The target was an acyl carrier protein from Streptomyces, possibly a single domain of it.

Target sequence: MTNTGAERTVDTVVSVASGICDAELAVDTDLIAFGFDSIEMIQLAGRLSEELGVTCSIEDVFETTSLGELARILEQRIEEIGAR

Starting nanobody, numbered sequentially along the chain: QVQLVESGGGLVQAGGSLRLSCAASGRTDSINMIGWFRQAPGKEREIVGAIAWEGGRTYYADSVRGRVTISRDYAQNTVYLQMNSLKPEDTAVYYCAAILRGRLFNRQIPESYDYWGQGTQVTVSS

Computed backbone of the complex, before any changes:
């Protein structure tokens, strides 16, 4: 029953990305196809790093195909830190 | 390879409206974004606005916000730039340009765009 942490991470990723573009995004949104440029990806990576307490790089944002995939990667990093 | 052809330019009175078209052909499935740029005599080419090819998200420069609308006809692979309340300062050559999928880009700078049309002249008389 640790899905609550993963749900919070997904909610954070979607909320921060939505705030950057002033639009309501979804878990399955592909940021590249949606039209994020490099400036917006840098902003997202920085905000997520601050809010989640783990490193999120522009490369992490660019190389994922959905906000859900990005969230999963970041949740794994959060769990790795919390486990030790 | 993508080809872009602008049309719809011309002479219009201040306060008038004009719709420009950008017809895309070739490997249009490789397009990520279409941008509209303009270049007035003696000035640098500047962004007017852009549209994401698949999702339709639009971006507009502050200098034209509220006066322009960008849209796409999915059946014809054509992007439109509707300009209203035209001013003499809008006089320029207007270009459409395409960013291809698969890389990082800055939608506001011409150097990010892989393919360009030849341009269409818009002249706004007072």
């Amino acid at each position: 029953m640790t899905n609550t942490g993963a749900e919070r991470t997904v909610d954070t990723v979607v909320s921060v990305a939505s705030g950057i573009c002033d639009a309501e995004l979804a878990v399955d949104t592909d940021l590249i196809a949606f039209g994020f440029d490099s400036i917006e990806m840098i902003q997202l990576a920085g905000r997520l790093s601050e809010e989640l307490g783990v490193t999120c790089s522009i490369e992490d944002v660019f190389e994922t195909t959905s906000l859900g995939e990005l969230a999963r990667i970041l949740e794994q990093r959060i769990e790795e830190i919390g486990a030790r | 390879q993508v080809q872009l052809v602008e049309s719809g330019g011309g002479l219009v009175q201040a306060g008038g409206s004009l719709r420009l078209s950008c017809a895309a052909s070739g490997r249009t499935d490789s397009i990520n974004m279409i941008g509209w740029f303009r270049q007035a005599p003696g000035k640098e080419r500047e962004i007017v606005g852009a549209i994401a090819w698949e999702g339709g998200r639009t971006y507009y420069a502050d200098s034209v916000r509220g006066r322009v609308t960008i849209s796409r006809d999915y059946a014809q692979n054509t992007v439109y730039l509707q300009m209203n309340s035209l001013k003499p300062e809008d006089t320029a050559v207007y270009y459409c340009a395409a960013i291809l999928r698969g890389r990082l880009f800055n939608r506001q700078i011409p150097e990010s765009y892989d393919y360009w049309g030849q341009g269409t002249q818009v002249t706004v008389s007072s």

All structures and effects on binding were computed, and none was measured by experiment.

Round 1 applied R101K/R107G to the starting nanobody, the initial parent sequence. In the binder's CDR3, Arg101 had no stable target contact, whereas Arg107 formed salt bridges with target Asp37 and Glu40, packed against Asp37, and hydrogen-bonded with Gly35 and Asp37. By the model's reckoning, the variant was a far weaker binder than the parent sequence. It could not be placed reliably on the target. Loss of the positive charge facing the acidic residues was a likely cause, although the edits were not separated.

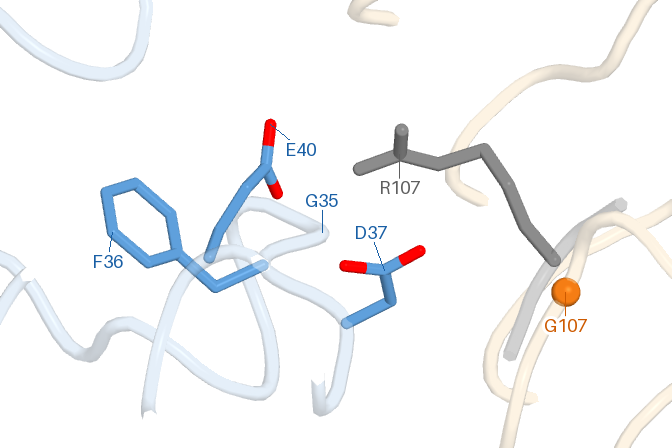
R107G overlaid on the parent pose near Gly35, Asp37 and Glu40, with the old side chain gray, the new orange and target residues blue. Here and below, any dashes link polar atoms that lie close in one sampled model; the text counts only contacts that most of the models share.

Round 2 introduced R57A/R107E, replacing Arg107 together with CDR2 Arg57, which lay against target Phe34, hydrogen-bonded to the Gly35 backbone and paired with Glu40. Predicted affinity fell sharply, and no dependable pose emerged. The edits removed both of the binder's partners for Glu40, and the new glutamate was probably repelled by the acidic patch.

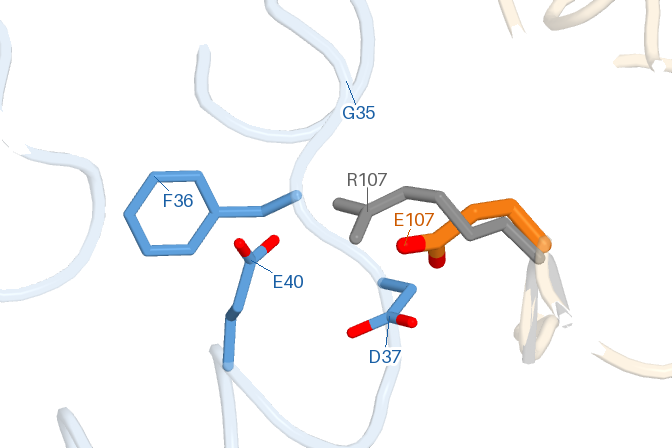
R107E overlaid on the parent pose beside target Gly35, Asp37 and Glu40.

Round 3 tested A52F in CDR2, where the binder's alanine only grazed target Ala33, Phe34 and Gly35. In this variant, the modelled interaction was greatly weakened, leaving the binding mode unresolved. The space beside the target backbone was presumably too tight for an aromatic ring.

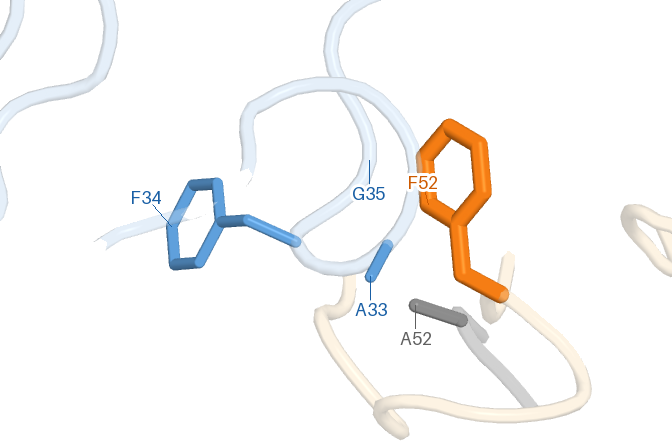
A52F near target Ala33, Phe34 and Gly35.

Round 4 combined A52L/R57N, altering the same lightly touching alanine and the arginine that engaged target Phe34, Gly35 and Glu40. The pair seemed, in the model, highly unfavorable to binding, and gave no credible complex. Leucine may have crowded the site, while the short, neutral asparagine could not replace the salt bridge.

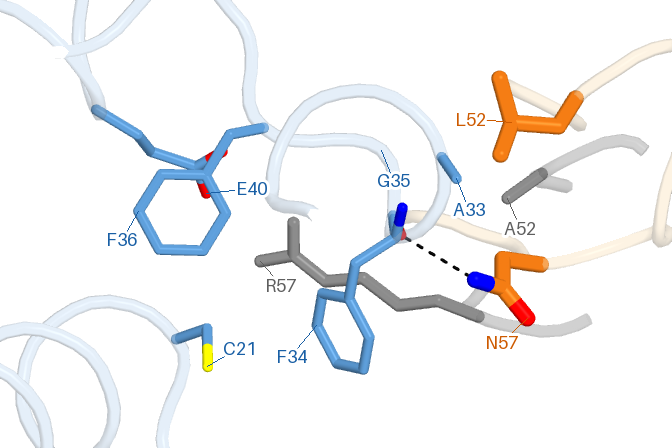
A52L/R57N with target Ala33, Phe34, Gly35 and Glu40.

Round 5 made the CDR3 edit L104R at a leucine that rested against the target's helical residues Ile58 and Phe62. With L104R applied, predicted binding was severely reduced, and the nanobody found no convincing position. A charged group was probably ill suited to this hydrophobic patch, despite the target's overall acidity.

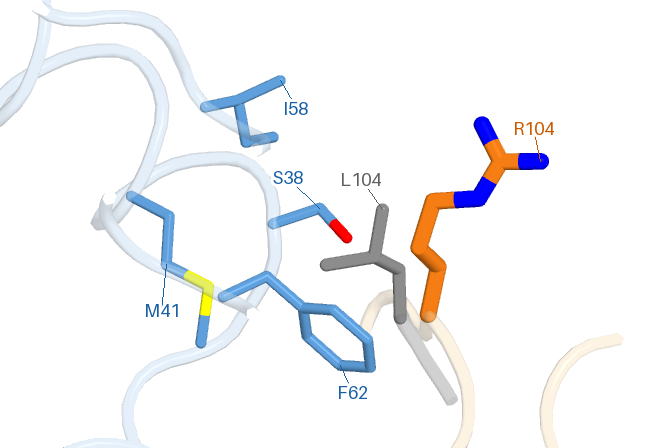
L104R overlaid on the parent pose near target Ser38, Met41, Ile58 and Phe62.

Round 6 introduced R101Q/F105M. Binder Arg101 lacked a lasting contact, while Phe105 packed against target Asp37 and used its backbone to hydrogen-bond with Ser38. The variant was computed to be a much weaker binder than the parent sequence, with no reliable pose. Flexible methionine may have supported the loop less well than a ring, but an indirect role for Arg101 could not be excluded.

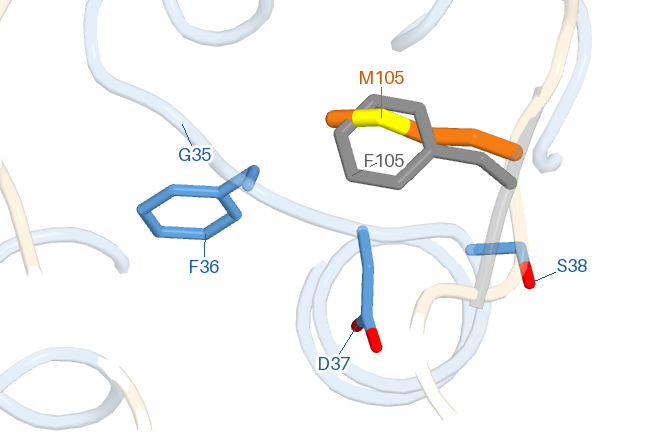
F105M beside target Phe36, Asp37 and Ser38.

Round 7 modified the binder through L104I, again at the leucine facing target Ile58 and Phe62. Predicted affinity held roughly steady. Isoleucine kept that packing and also reached Ser38, suggesting that the patch accepted either aliphatic shape. The parent sequence was left unchanged.

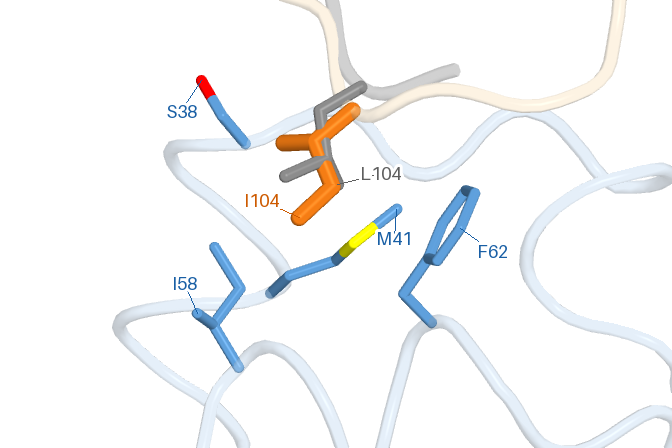
L104I among target Ser38, Met41, Ile58 and Phe62.

Round 8 tested R103M/R107W in CDR3. Binder Arg103 only brushed target Phe62, whereas Arg107 held Gly35, Asp37 and Glu40. The computed interaction was markedly weakened, and the variant's placement was uncertain. Tryptophan offered bulk without a charge to match the carboxylates, although R103M may also have contributed.

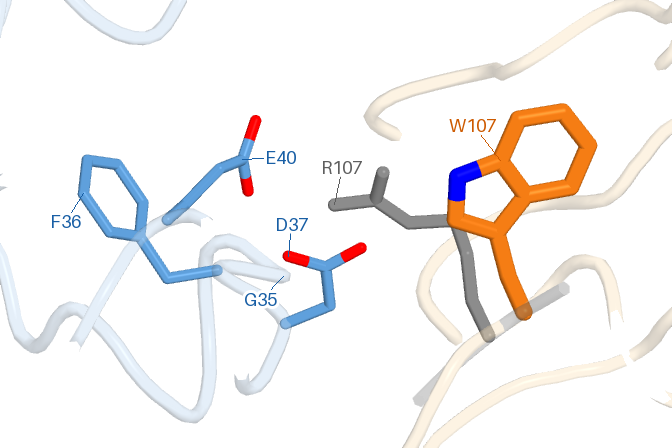
R107W near target Gly35, Asp37 and Glu40.

Round 9 made the single edit R107Y at the arginine bridging target Asp37 and Glu40. Placed in the parent sequence, it appeared strongly unfavorable to predicted binding, and no trustworthy complex formed. Changing Arg107 alone was therefore sufficient, probably because a neutral hydroxyl could not stand in for the charged guanidinium group.

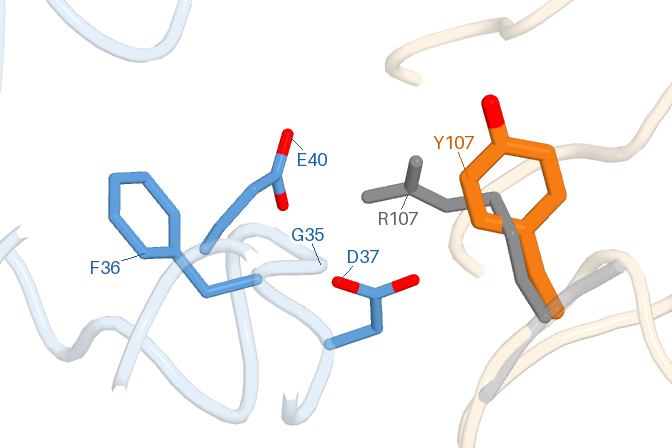
R107Y overlaid on the parent pose beside target Gly35, Asp37 and Glu40.

Round 10 paired A52N/R107P, replacing the alanine that skimmed target Ala33 to Gly35 and the arginine bound to Asp37 and Glu40. With both applied, modelled binding was greatly reduced, and the pose was undefined. Proline lacks both the charge and a backbone amide hydrogen, which could explain the loss. The effect of the larger asparagine was not isolated.

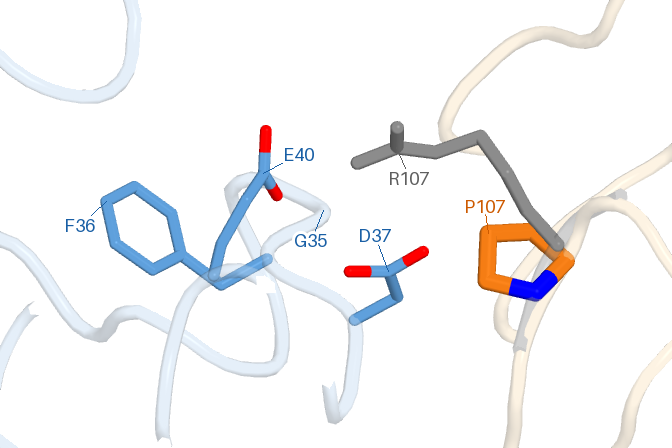
R107P overlaid on the parent pose near target Gly35, Asp37 and Glu40.

Round 11 introduced G55V/L104I. Binder Gly55, in CDR2, made only glancing contact with target Ala33, and Leu104 lay against Ile58 and Phe62. By the model's reckoning, the variant was a stronger binder and became the parent sequence. Val55 packed against Ala33 and Phe34, and Ile104 again added Ser38. Because L104I alone had been neutral, the gain probably came from valine covering nonpolar surface that glycine could not, although the two edits may have cooperated.

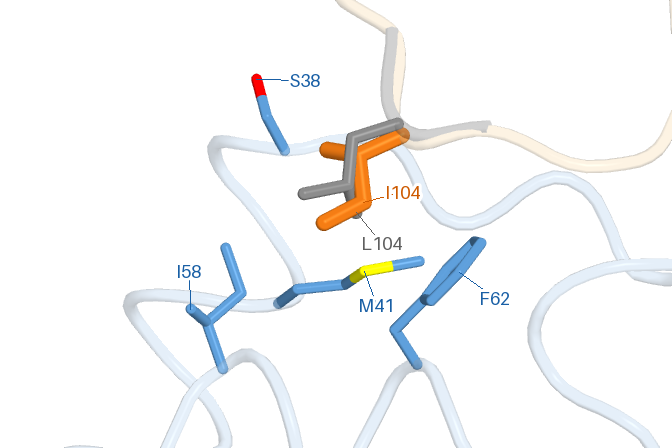
L104I with target Ser38, Met41, Ile58 and Phe62.

Round 12 applied I104S/F105W. Binder Ile104 touched target Ser38, Ile58 and Phe62, while Phe105 now lay against Phe36 and Asp37 and kept its backbone bonds to Ser38. Predicted affinity dropped steeply, with no secure placement on the target. Small, polar serine probably left the hydrophobic patch uncovered, and tryptophan may have been too large for its site.

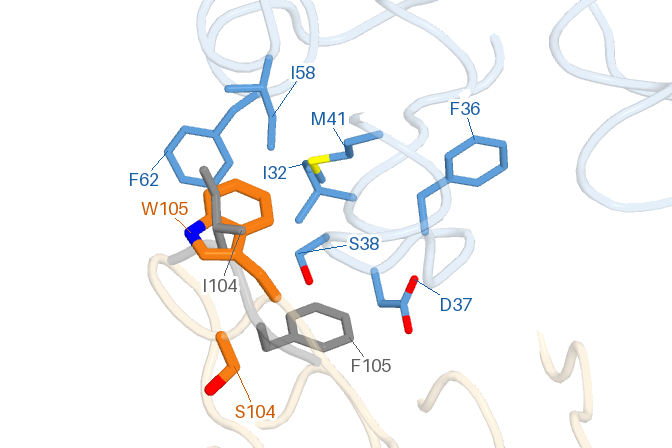
I104S/F105W overlaid on the parent pose near target Phe36, Asp37, Ser38, Ile58 and Phe62.

Round 13 tested F105Y, adding a hydroxyl to the binder ring that lay against target Phe36 and Asp37. In this variant, the modelled interaction was strengthened, and the edit was carried forward. Tyr105 kept the Asp37 packing and the bonds to Ser38, and gained hydrogen bonds to the backbone of Gly35 and Phe36. The hydroxyl apparently satisfied polar groups on the target loop while the ring stayed in place.

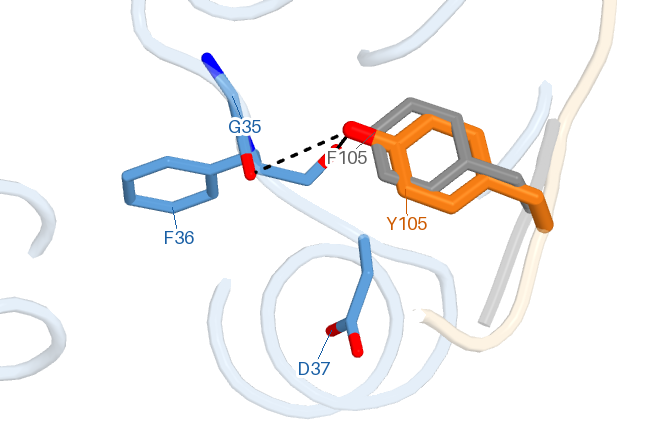
F105Y beside target Gly35, Phe36 and Asp37.

Round 14 made the edit R107I at the arginine that still engaged target Gly35, Asp37 and Glu40. The model indicated that it was very unfavorable to binding, and produced no dependable pose. Isoleucine could form no salt bridges, and the added contacts at binder positions 55 and 105 evidently did not compensate.

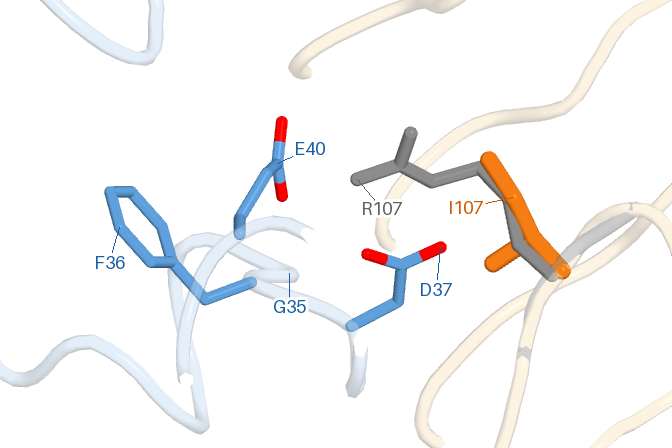
R107I overlaid on the parent pose near target Gly35, Asp37 and Glu40.

Round 15 introduced R101S/R103L. In this parent sequence, Arg101 grazed target Asp30, Ile32 and Ala33, and Arg103 grazed Phe62. With the pair applied, predicted binding was substantially reduced. Ser101 made no persistent contact and Leu103 packed against Phe62, but the pose shifted. Binder Ile104 traded its packing on Ser38 for a backbone hydrogen bond and moved against Gly35 and Asp37, while binder Met33 (CDR1) and Val55 lost Gly35 and Ala33, respectively. The arginines may have shaped CDR3 or complemented the target's negative charge, though their slight contacts did not explain the result.

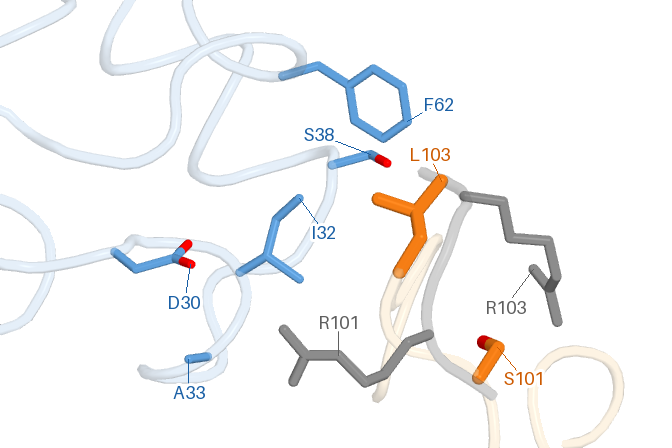
R101S/R103L with target Asp30, Ile32, Ala33 and Phe62.

Round 16 tested I104L/Y105F, reverting the isoleucine that touched target Ser38, Ile58 and Phe62 and the tyrosine bonded to the Gly35 and Phe36 backbone. The variant was predicted to be a weaker binder than the parent sequence. Leu104 no longer reached Ser38, Phe105 packed against Phe36 and Asp37 without the hydroxyl's bonds, and binder Met33 lost Gly35. Given rounds 7 and 13, the missing hydroxyl was the likelier cause.

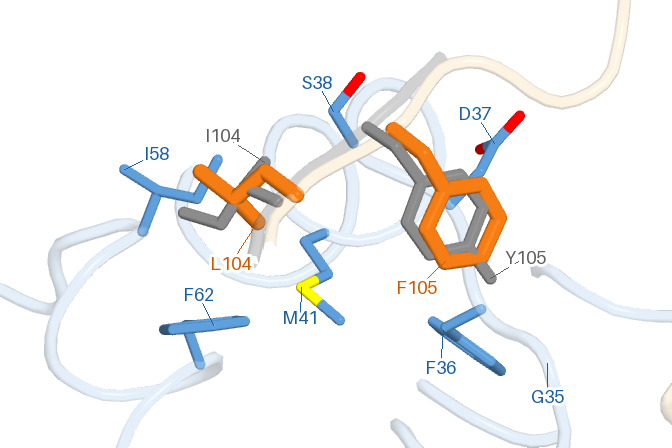
I104L/Y105F near target Gly35, Phe36, Ser38, Ile58 and Phe62.

Round 17 modified the binder through Y105L, replacing the tyrosine that engaged target Gly35 through Ser38. Computed affinity fell heavily. Leu105 retained only a backbone-to-backbone hydrogen bond with Ser38. Elsewhere, binder Val55 lost Ala33, Ile104 lost Ile58, and Arg107 lost its backbone hydrogen bond to Asp37. The ring therefore seemed to brace neighboring contacts as well as making its own.

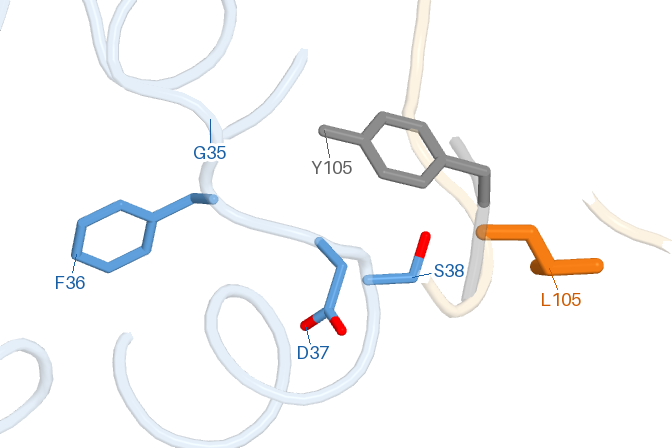
Y105L beside target Gly35, Phe36, Asp37 and Ser38.

Round 18 combined V55N/Y105T, altering the valine that covered target Ala33 and Phe34 and the tyrosine lying along Gly35 to Ser38. The predicted interaction was severely weakened, and no reliable complex was obtained. Threonine was probably too short to put its hydroxyl where tyrosine's had been, and polar asparagine may have matched the nonpolar surface poorly.

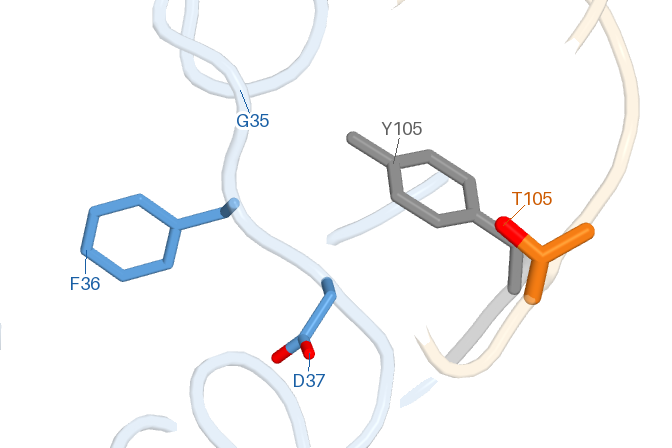
Y105T overlaid on the parent pose near target Gly35, Phe36 and Asp37.

The best design overall came from round 13 and carried G55V/L104I/F105Y. It had a confidently modelled interface and was predicted to bind better than the starting nanobody.

Final sequence: QVQLVESGGGLVQAGGSLRLSCAASGRTDSINMIGWFRQAPGKEREIVGAIAWEVGRTYYADSVRGRVTISRDYAQNTVYLQMNSLKPEDTAVYYCAAILRGRIYNRQIPESYDYWGQGTQVTVSS

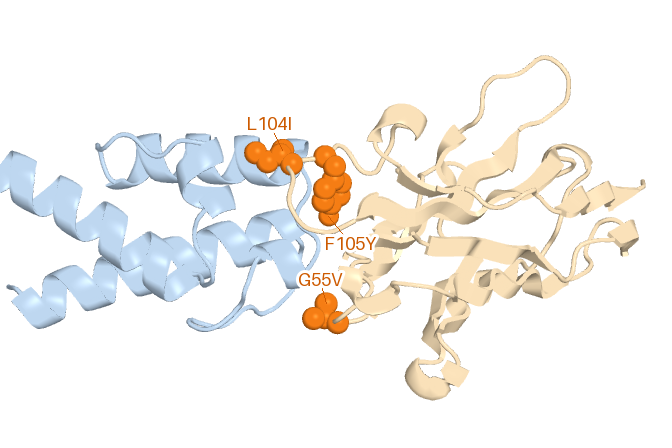
The final complex, with the target pale blue, the binder pale orange and side chains differing from the start as orange spheres.

The predictions favored a binder that met the target's Ala33 to Glu40 stretch with positive charge and hydrogen bonds, flanked by hydrophobic packing. Binder position 107 needed arginine against Asp37 and Glu40, and no variant replacing it kept a reliable pose. Arg57 also paired with Glu40, although it was never changed alone. Position 105 favored tyrosine, with its ring on Asp37 and its hydroxyl toward the target backbone, over phenylalanine and especially leucine. Position 104 suited isoleucine or leucine against Ile58 and Phe62, position 55 appeared to suit valine against Ala33 and Phe34, and binder Met33, left unedited, covered Gly35. The predictions argued against enlarging Ala52, placing charged or polar side chains at 104, removing the ring at 105, and replacing Arg101 and Arg103 together, however little they seemed to touch the target.